Client: One arginine stands out on this target, a RelE/ParE family toxin from a type II toxin-antitoxin system: it sits mid-helix, long and positively charged, and a nanobody has to satisfy it. Here are the two chains, each numbered sequentially from its first residue.
Target toxin: MKRKITFYETAEGASPVEKFLRKQTVQVRKAVAAGFMHIQNDTNPEHLFRKMTATDGLWEIRIKQGGNIFRLLCFFHGSELIVVASGFQKKTQKTPRQEIKTAEARKKDYFRRQAQ
Starting nanobody: QVQLVETGGGLVQAGGSLRLSCAASGNISSVYRMGWYRQAPGKQRELVAAINIVGITKYADSVQGRFTISRDNAKNAVYLQMNSLTPEDTAVYFCNALRDPSARRSSDDEYWGQGTQVTVSS

The two are predicted to dock like this:
């Protein structure tokens, strides 16, 4: 395994991404798990996992299931750890500005707590 | 309510292997994480391994590379393959299911099995 995925957790131990995924169908969760496996093994197609321009180092994981697109915003901790910060479902191709702000805030919180 | 039943514990010589199983029943659809904790005499209960609903795993440093957690969502079961066992692994192993860790954890958000003894002889 070339990379590892983990989920951002608040100081209280809550995982917003895991909470989001719990609300999805079994089929969606299976698709997300398969996408994660490919990313961790560095065998993913480019469209599944892309760096986002005009953000503070965010990457996007895009999972298609049942005609819907599920998006997970993440960032790297070093070269081999990917931290998933947020998840959402939108029908548009553009990632909403608020989702970017949320993911960037969680990135800042993550690194602040790592330095402690 | 979620009920957890562990199997697979026992006595094994150092260097050996065991596979623990935990089957969950009841309303498992709300379970956030499943995992294994252990408690040795005179020590606090510690996390051994956990797996979430999409297969992301977490391990204690002391077991990384020797233990493997897996989850069978169709059977609502979690397994712990324990290899290269040492006497320091001797403990009661508890299956755990965590419903929702947001805001505050309580006994209503966690479920525990009765525990299974693992003894590693030197």
């Amino acid at each position: 395994m070339k990379r590892k995925i983990t989920f951002y957790e608040t100081a209280e131990g809550a995982s917003p991404v895991e909470k989001f995924l719990r609300k999805q169908t079994v089929q969606v969760r299976k698709a997300v798990a398969a996408g994660f496996m490919h990313i961790q093994n560095d065998t993913n197609p480019e469209h599944l996992f892309r760096k986002m321009t005009a953000t503070d180092g965010l990457w996007e994981i895009r999972i298609k299931q049942g005609g819907n697109i599920f998006r997970l915003l993440c960032f790297f901790h070093g070269s081999e750890l990917i931290v998933v910060a947020s998840g959402f479902q939108k029908k548009t191709q553009k990632t909403p500005r608020q989702e970017i702000k949320t993911a960037e805030a969680r990135k800042k919180d993550y690194f602040r707590r790592q330095a402690q | 309510q979620v009920q957890l039943v562990e199997t697979g514990g026992g006595l094994v010589q150092a260097g050996g292997s065991l596979r623990l199983s935990c089957a969950a029943s009841g309303n498992i659809s709300s379970v956030y994480r499943m995992g294994w904790y252990r408690q040795a005499p005179g020590k606090q209960r510690e996390l051994v391994a956990a797996i979430n609903i999409v297969g992301i795993t977490k391990y204690a440093d002391s077991v990384q590379g020797r233990f493997t957690i897996s989850r069978d969502n169709a059977k609502n079961a979690v397994y712990l393959q324990m290899n290269s066992l040492t006497p320091e692994d001797t403990a009661v192993y508890f299956c755990n299911a965590l419903r929702d860790p947001s805001a505050r954890r309580s006994s209503d958000d966690e479920y525990w099995g009765q525990g299974t003894q693992v003894t590693v002889s030197s």
Which arginine is it, and how does the starting design meet it?

Consultant: It is the toxin's Arg22. The binder's Asp100, in CDR3, forms a salt bridge with it, and Arg99 adds a backbone hydrogen bond. In CDR1, Tyr32 lies against the toxin's Glu18, and Arg33 pairs with Glu9 and Glu18. In CDR2, Ile53 covers Arg22 and Arg29, Val54 and Ile56 fill a greasy patch around Phe7 and Phe36, and Thr57 holds Lys4 through its backbone. Nothing here is measured in a lab: the structures are computed, and each verdict rests on how a prediction model rates the interface.

Client: The first round makes four swaps in the binder: p.Tyr32Arg, p.Arg33His, p.Asp100Gln and p.Ser102Leu. How do they alter the way it recognises the toxin?

Consultant: Recognition is predicted to worsen, so the baseline stays. Tyr32, Arg33 and Asp100 all had partners on the toxin; Ser102 had none. The variant's pose is too uncertain to read new contacts. One likely factor is that glutamine is neutral and can't replace Asp100's charge opposite Arg22, but the four swaps aren't separated.

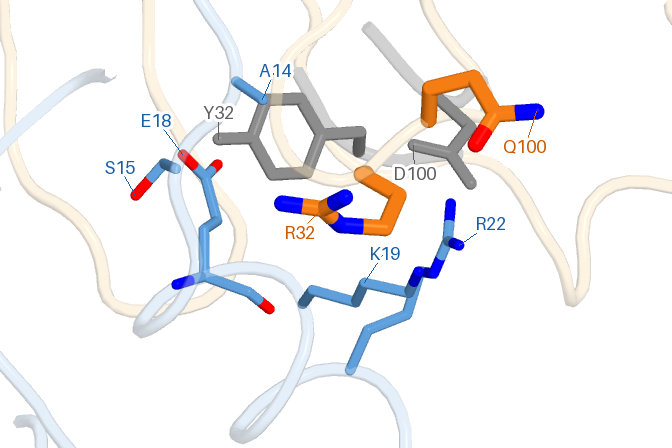
The binder's p.Tyr32Arg and p.Asp100Gln laid onto the earlier pose, near the toxin's Glu18 and Arg22 (old side chains gray, new orange, target blue). In every panel, a dashed line is a polar contact in that particular model; only those that persist from model to model count as bonds in the text.

Client: Next, from the same baseline, p.Tyr32Asp in CDR1 and p.Ile56Val in CDR2. How do they change affinity?

Consultant: They probably lower it, by the model's estimate, and neither is kept. Tyr32 rested on Glu18, and Ile56 on Ile5, Phe7 and Phe36. No reliable pose shows what replaces those contacts. Aspartate may suffer from sharing Glu18's negative charge, though the smaller valine could equally be at fault.

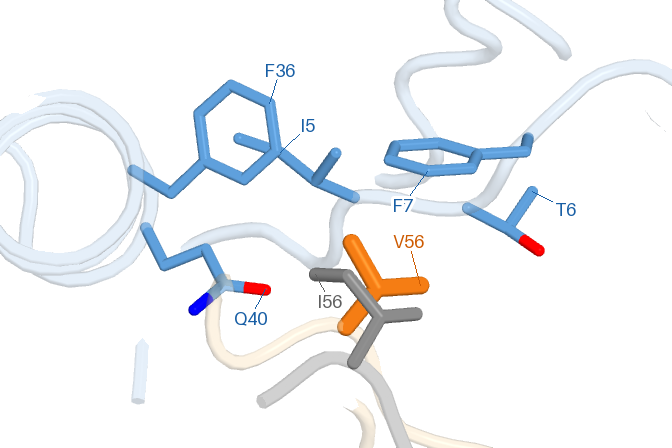
The binder's p.Ile56Val beside the toxin's Ile5, Phe7 and Phe36.

Client: Now p.Tyr32Phe with p.Arg99Glu in CDR3. Tighter or looser?

Consultant: Neither, really: predicted binding is about level, and the baseline is unchanged. Phe32 leaves Glu18 and lies on Arg22 and Arg29 instead. Glu99 loses the backbone hydrogen bond to Arg22 and keeps only a marginal contact there. The gain at one position may offset the loss at the other.

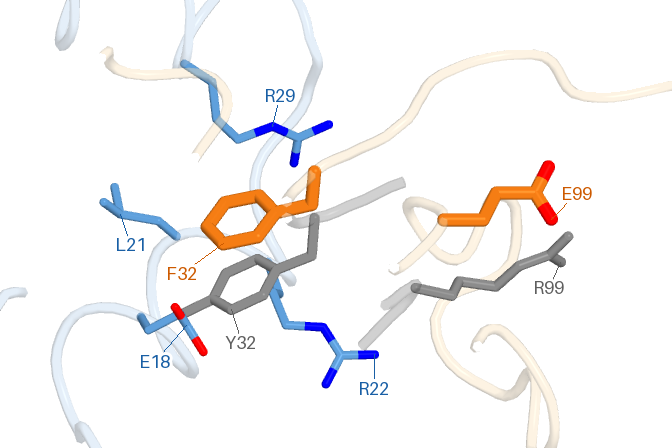
The binder's p.Tyr32Phe and p.Arg99Glu, with the old binder laid onto the new pose, near the toxin's Glu18, Arg22 and Arg29.

Client: A statement to test: p.Val31Phe, p.Gly55Asp, p.Asp100Gly and p.Pro101Ala together would impair recognition. True?

Consultant: True, recognition is predicted to be impaired, and the baseline holds. Of the four original residues, only Asp100 had a steady contact, its salt bridge with Arg22. Glycine has no side chain to supply that charge, which may explain the drop. The new pose is unclear, so the other three can't be excused.

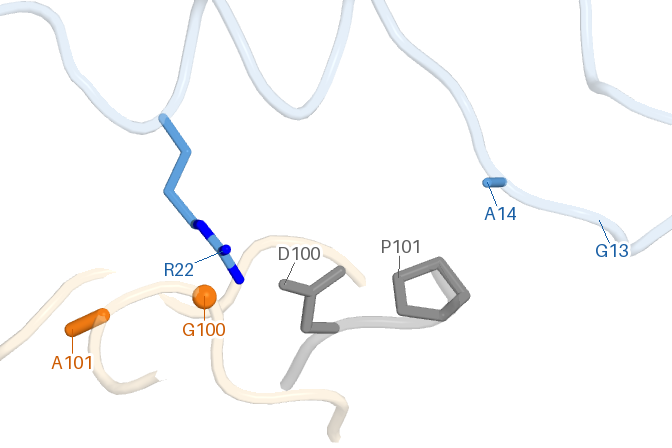
The binder's p.Pro101Ala and p.Asp100Gly laid onto the earlier pose, near the toxin's Gly13, Ala14 and Arg22.

Client: Does binding survive p.Asn52Lys in CDR2 and p.Asp100Tyr in CDR3 intact?

Consultant: No, it is predicted to weaken, and both swaps are dropped. Asn52 touched Glu18, and Asp100 held Arg22. The model can't settle where Lys52 and Tyr100 go. Tyrosine brings bulk but no negative charge for Arg22, a plausible cause that this pairing can't confirm.

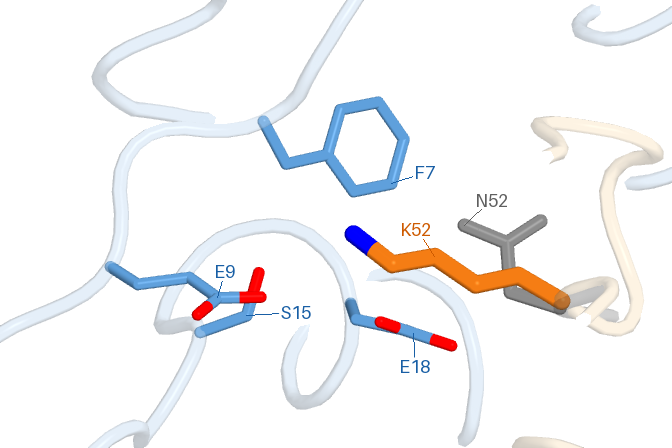
The binder's p.Asn52Lys laid onto the earlier pose, near the toxin's Glu9 and Glu18.

Client: Would p.Tyr32His with p.Ile53Leu be a gain or a loss?

Consultant: Neither one; the prediction is about even, so the baseline stays put. His32 hydrogen-bonds to Glu18 and also reaches Arg22. Leu53 keeps Arg22 and Arg29 and adds Leu21, while the unchanged Val54 picks up Ala33. The extra contacts don't explain why the design fails to improve.

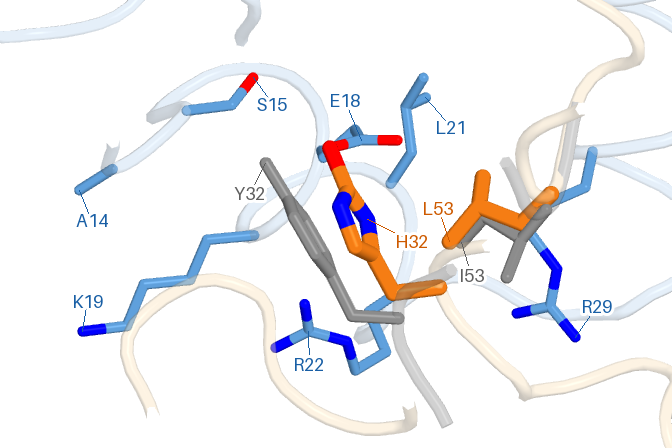
The binder's p.Ile53Leu and p.Tyr32His near the toxin's Glu18, Leu21, Arg22 and Arg29.

Client: How do p.Tyr32Leu, p.Arg33Asn, p.Thr57Tyr and p.Ser102Phe alter recognition?

Consultant: Recognition is expected to worsen, and none is carried forward. Arg33 paired with Glu9 and Glu18, Tyr32 lay on Glu18, and Thr57 bonded to Lys4 through its backbone; Ser102 was idle. The modelled pose is unsettled. Asn33 is uncharged, so losing the pairing with two acidic residues may matter, but the four swaps came together.

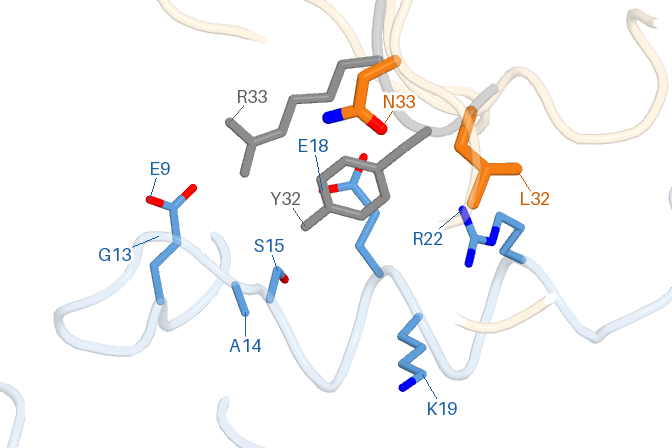
The binder's p.Tyr32Leu and p.Arg33Asn laid onto the earlier pose, near the toxin's Glu9, Glu18 and Arg22.

Client: And p.Ile56Leu with p.Arg99Asp: what do they do to affinity?

Consultant: They probably raise it, a plain predicted gain, and both join the baseline. Leu56 touches the same Ile5, Phe7 and Phe36 that Ile56 did. Asp99 keeps the backbone hydrogen bond to Arg22 and adds a salt bridge, while Asp100 gives its own up. Val54 also gains Ala33. Replacing a positive side chain with a negative one beside Arg22 may be what helps, though Leu56 isn't ruled out.

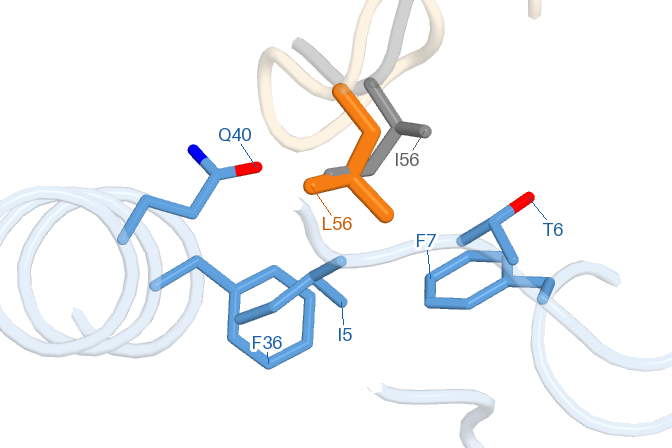
The binder's p.Ile56Leu beside the toxin's Ile5, Phe7 and Phe36.

Client: On that new baseline, p.Ser29Ala, p.Tyr32His, p.Ile53Pro and p.Ser102Tyr. Tighter or looser?

Consultant: Looser, by a large predicted margin, so the baseline is kept. Tyr32 was hydrogen-bonded to Glu18, Ile53 covered Arg29, Ser29 grazed Arg29 and Ser102 touched nothing steadily. The new arrangement can't be read with confidence. Proline is smaller and more rigid than isoleucine, which may hurt at position 53, but the blame stays shared.

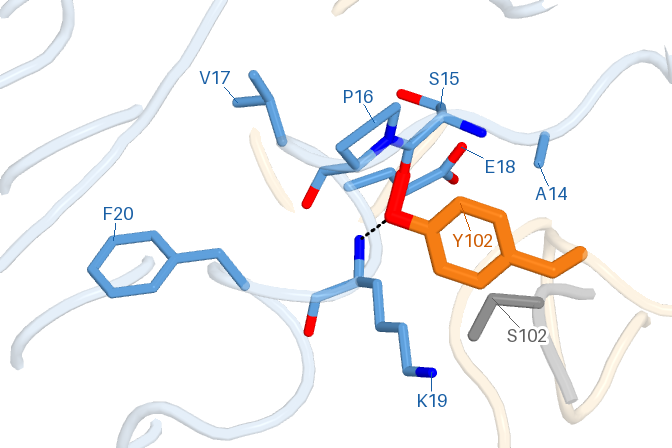
The binder's p.Ser102Tyr near the toxin's Ala14, Glu18 and Lys19.

Client: Statement: p.Leu56Ile, p.Asp99Asn, p.Asp100Thr and p.Glu110Asp would impair recognition. True?

Consultant: True, and the predicted impairment is large; the baseline stands. Asp99 held Arg22 by both backbone and side chain, Leu56 sat in the greasy patch, Asp100 made only slight contact with Arg22, and Glu110 made none that lasted. The variant's contacts are unresolved. Asparagine is close to aspartate in size but lacks its charge, a reasonable suspect among four.

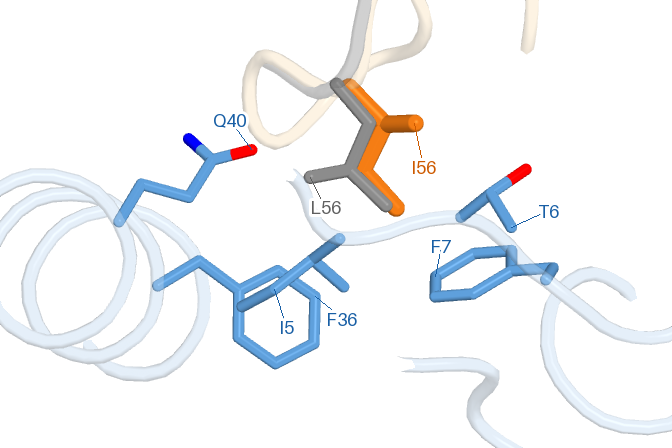
The binder's p.Leu56Ile laid onto the earlier pose, near the toxin's Ile5, Phe7 and Phe36.

Client: Does binding survive p.Ser30Asp, p.Val31Leu, p.Tyr32Phe and p.Ala103Pro intact?

Consultant: Yes, and it improves by a large predicted margin; all four enter the baseline. Asp30 forms a salt bridge with Arg29, where Ser30 had only a weak touch. Leu31, replacing an idle valine, covers Arg22 and Arg29 and bonds to Arg22 through its backbone. Pro103 reaches Glu12 and Gly13, which Ala103 didn't. Phe32, by contrast, gives up Tyr32's contacts with Glu18. Opposite charge at Arg29 probably contributes, but this round can't divide the credit.

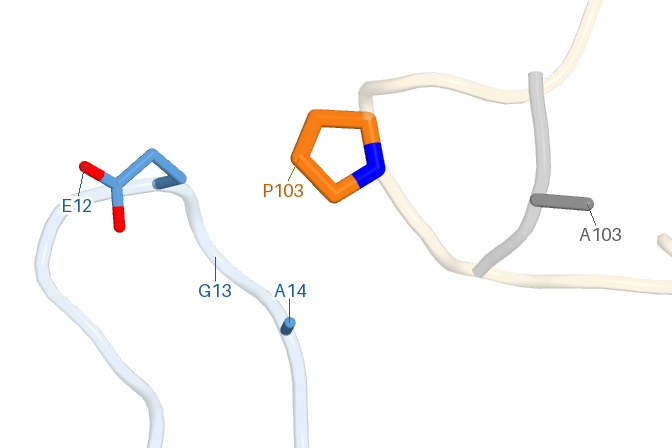
The binder's p.Ala103Pro, with the old binder laid onto the new pose, near the toxin's Glu12, Gly13 and Ala14.

Client: From there, would p.Asp100Leu with p.Arg104Pro be a gain or a loss?

Consultant: Neither one; predicted binding is about the same, and the baseline doesn't move. Asp100 no longer had a steady contact, and Leu100 only brushes Glu18 and Arg22. Arg104's faint contact with Glu12 disappears. Little was at stake at either position, which fits the flat result.

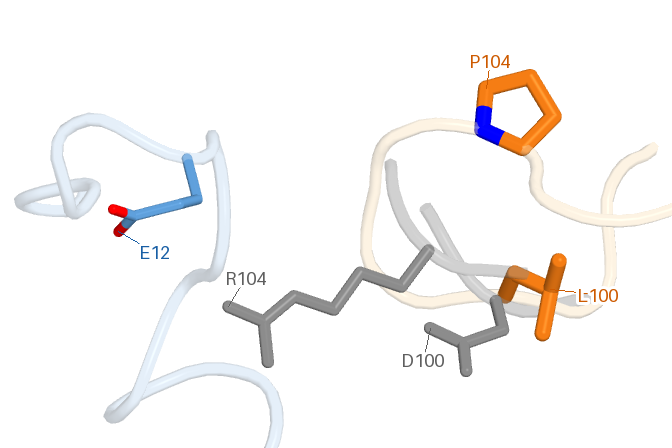
The binder's p.Asp100Leu and p.Arg104Pro near the toxin's Glu12.

Client: How do p.Leu56Tyr and p.Pro103Ile alter recognition?

Consultant: Recognition is predicted to worsen greatly, and both are rejected. Leu56 filled the patch of Ile5, Phe7 and Phe36, and Pro103 lay on Glu12 and Gly13. No dependable pose emerges for the pair. Tyrosine is larger and more polar than leucine, so it may fit that patch poorly, though Ile103 could share the blame.

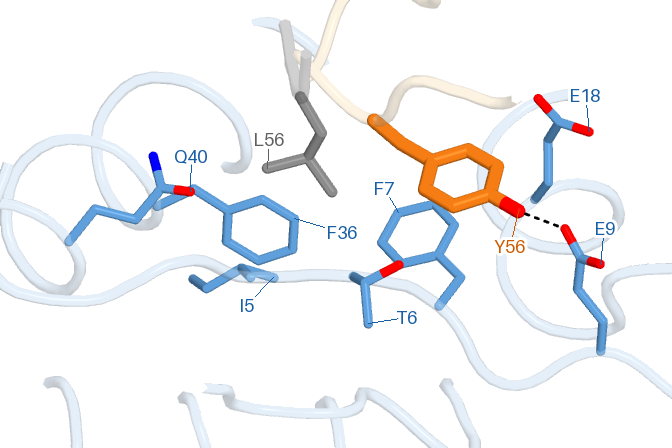
The binder's p.Leu56Tyr near the toxin's Ile5, Phe7 and Phe36.

Client: What about affinity after p.Asp30Ser, p.Leu31Val, p.Leu56Ile and p.Pro103Ala?

Consultant: They probably lower it, with a large predicted drop, so the baseline remains. Ser30 loses the salt bridge with Arg29, Val31 loses its hold on Arg22 and Arg29, and Ala103 loses Glu12 and Gly13. Ile56 keeps all its contacts. The whole pose shifts: Ile53 lets go of Glu18, Leu21 and Arg22, while Phe32 gains Glu18. The missing charge at position 30 is one likely cause among several.

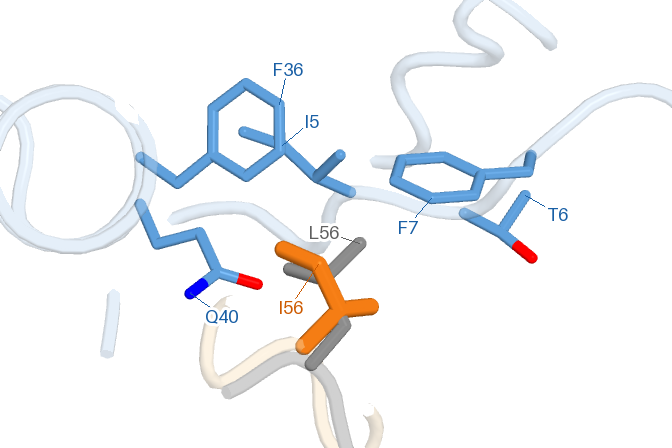
The binder's p.Leu56Ile near the toxin's Ile5, Phe7 and Phe36.

Client: Then p.Asp30Ser, p.Leu31Gly, p.Leu56Ile and p.Ser107Ala. Tighter or looser?

Consultant: Looser, and again the predicted loss is large; nothing is adopted. Ser30 still hydrogen-bonds to Arg29, but without a salt bridge. Gly31 makes only faint contact with Arg22 and Arg29, and Asp99 loses its salt bridge with Arg22, though Pro101 now touches that residue. Ile56 again keeps its contacts, and position 107 is idle either way. Glycine's lack of a side chain probably costs cover over the arginines.

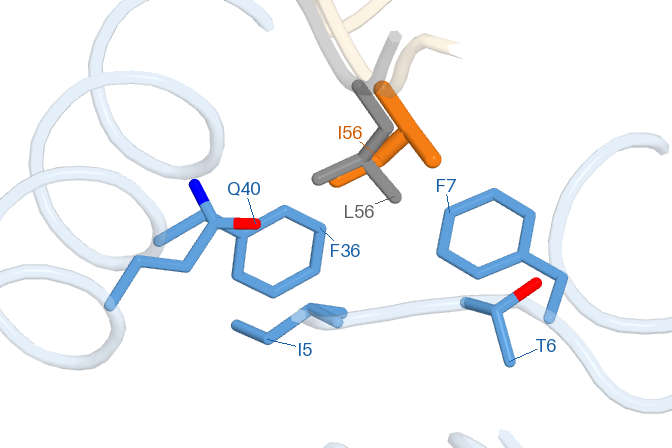
The binder's p.Leu56Ile near the toxin's Ile5, Phe7 and Phe36.

Client: Statement: p.Leu56Tyr with p.Thr57Asn would impair recognition. True?

Consultant: True; the predicted impairment is large, and the baseline is untouched. Leu56 filled the greasy patch, and Thr57 bonded to Lys4 through its backbone. The model doesn't commit to a new pose. Tyrosine's extra size and polarity may again be the trouble, but Asn57 changes alongside it.

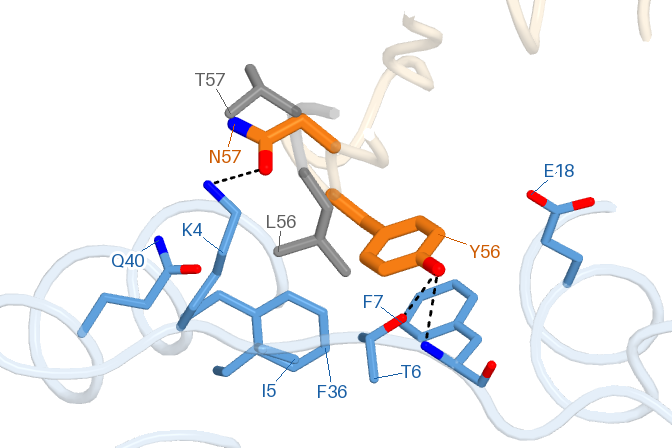
The binder's p.Leu56Tyr and p.Thr57Asn near the toxin's Lys4, Ile5, Phe7 and Phe36.

Client: Does binding survive p.Asp30Gly, p.Val54Ile, p.Asp99Leu and p.Arg104Val intact?

Consultant: No, it is predicted to weaken severely, and all four are discarded. Asp30 and Asp99 were salt-bridged to Arg29 and Arg22, Val54 touched six residues from Phe7 to Phe36, and Arg104 barely met Glu12. The resulting contacts are too doubtful to describe. Removing two negative charges that face two arginines is the likeliest reason, though Ile54 may add to it.

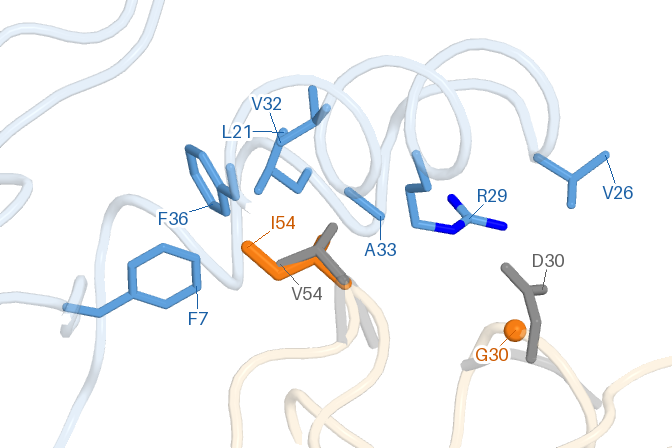
The binder's p.Val54Ile and p.Asp30Gly laid onto the earlier pose, near the toxin's Phe7, Arg29 and Phe36.

Client: Would p.Leu31Met with p.Thr57Ser be a gain or a loss?

Consultant: A loss, and a large one by prediction; the baseline stays. Ser57 keeps the backbone bond to Lys4, but Met31 loses every steady contact Leu31 had with Arg22 and Arg29. Ile53 also drops Glu18 and Leu21. New contacts appear, from Ser29 to Arg29, Phe32 to Glu18 and Arg33 to Glu9, without rescuing the design. That points towards position 31, though not conclusively, and the contacts don't show why methionine, also greasy, fails to hold on.

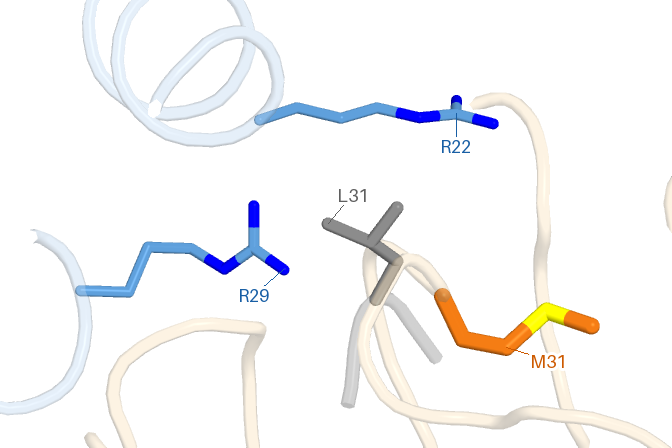
The binder's p.Leu31Met near the toxin's Arg22 and Arg29.

Client: And p.Asp30Trp with p.Pro103Phe: how do they alter recognition?

Consultant: Recognition is predicted to worsen greatly, and neither is kept. Asp30 had its salt bridge with Arg29, and Pro103 its contacts with Glu12 and Gly13. The model offers no clear view of the replacements. Tryptophan is bulky and uncharged, so it can't restore the pairing with Arg29, but Phe103 may also contribute.

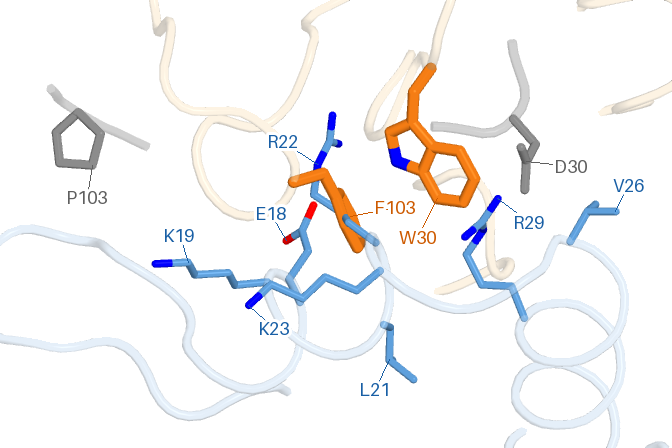
The binder's p.Pro103Phe and p.Asp30Trp laid onto the earlier pose, near the toxin's Glu18, Arg22 and Arg29.

Client: Which design stands at the end?

Consultant: The baseline carrying p.Ser30Asp, p.Val31Leu, p.Tyr32Phe, p.Ile56Leu, p.Arg99Asp and p.Ala103Pro. It is predicted to bind far better than the start, with moderate confidence in the interface.
Final nanobody: QVQLVETGGGLVQAGGSLRLSCAASGNISDLFRMGWYRQAPGKQRELVAAINIVGLTKYADSVQGRFTISRDNAKNAVYLQMNSLTPEDTAVYFCNALDDPSPRRSSDDEYWGQGTQVTVSS

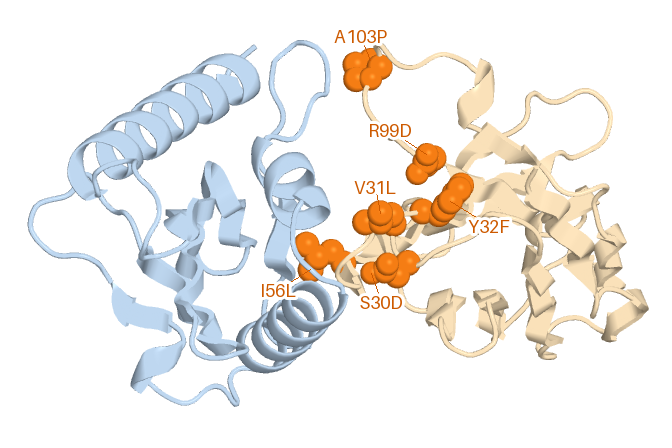
The whole final complex, target pale blue and binder pale orange, with the side chains that differ from the start as orange spheres.

Client: So what does this toxin want from a binder?

Consultant: The predictions favor negative charge opposite its two helix arginines: Asp99 for Arg22 and Asp30 for Arg29. Glutamate at 99 made only marginal contact, and neutral residues at either position appeared only in losing designs, always with other swaps. At 31 they favor leucine; valine, glycine and methionine all lost its hold on the arginines.

The patch of Ile5, Phe7 and Phe36 favors a mid-sized greasy side chain at 56. Leucine and isoleucine make the same contacts there, while tyrosine featured in two large losses and valine in a plain one. Val54 and Ile53 complete that greasy surface. Leucine at 53 was tolerated, but proline at 53 and isoleucine at 54 came only in losing groups. Thr57 works through its backbone, and serine preserved that bond.

Pro103 is favored against Glu12 and Gly13, as alanine, isoleucine and phenylalanine all came with large losses, though never alone. Position 32 seems more forgiving of aromatic rings, and position 100 matters less once Asp99 holds Arg22. What to avoid, then, is giving up charge at 30 or 99, trimming or reshaping leucine at 31, and forcing bulk into the patch at 56. Because most swaps came in groups, these are leanings to test one at a time, and whether the final design binds at all is still unknown.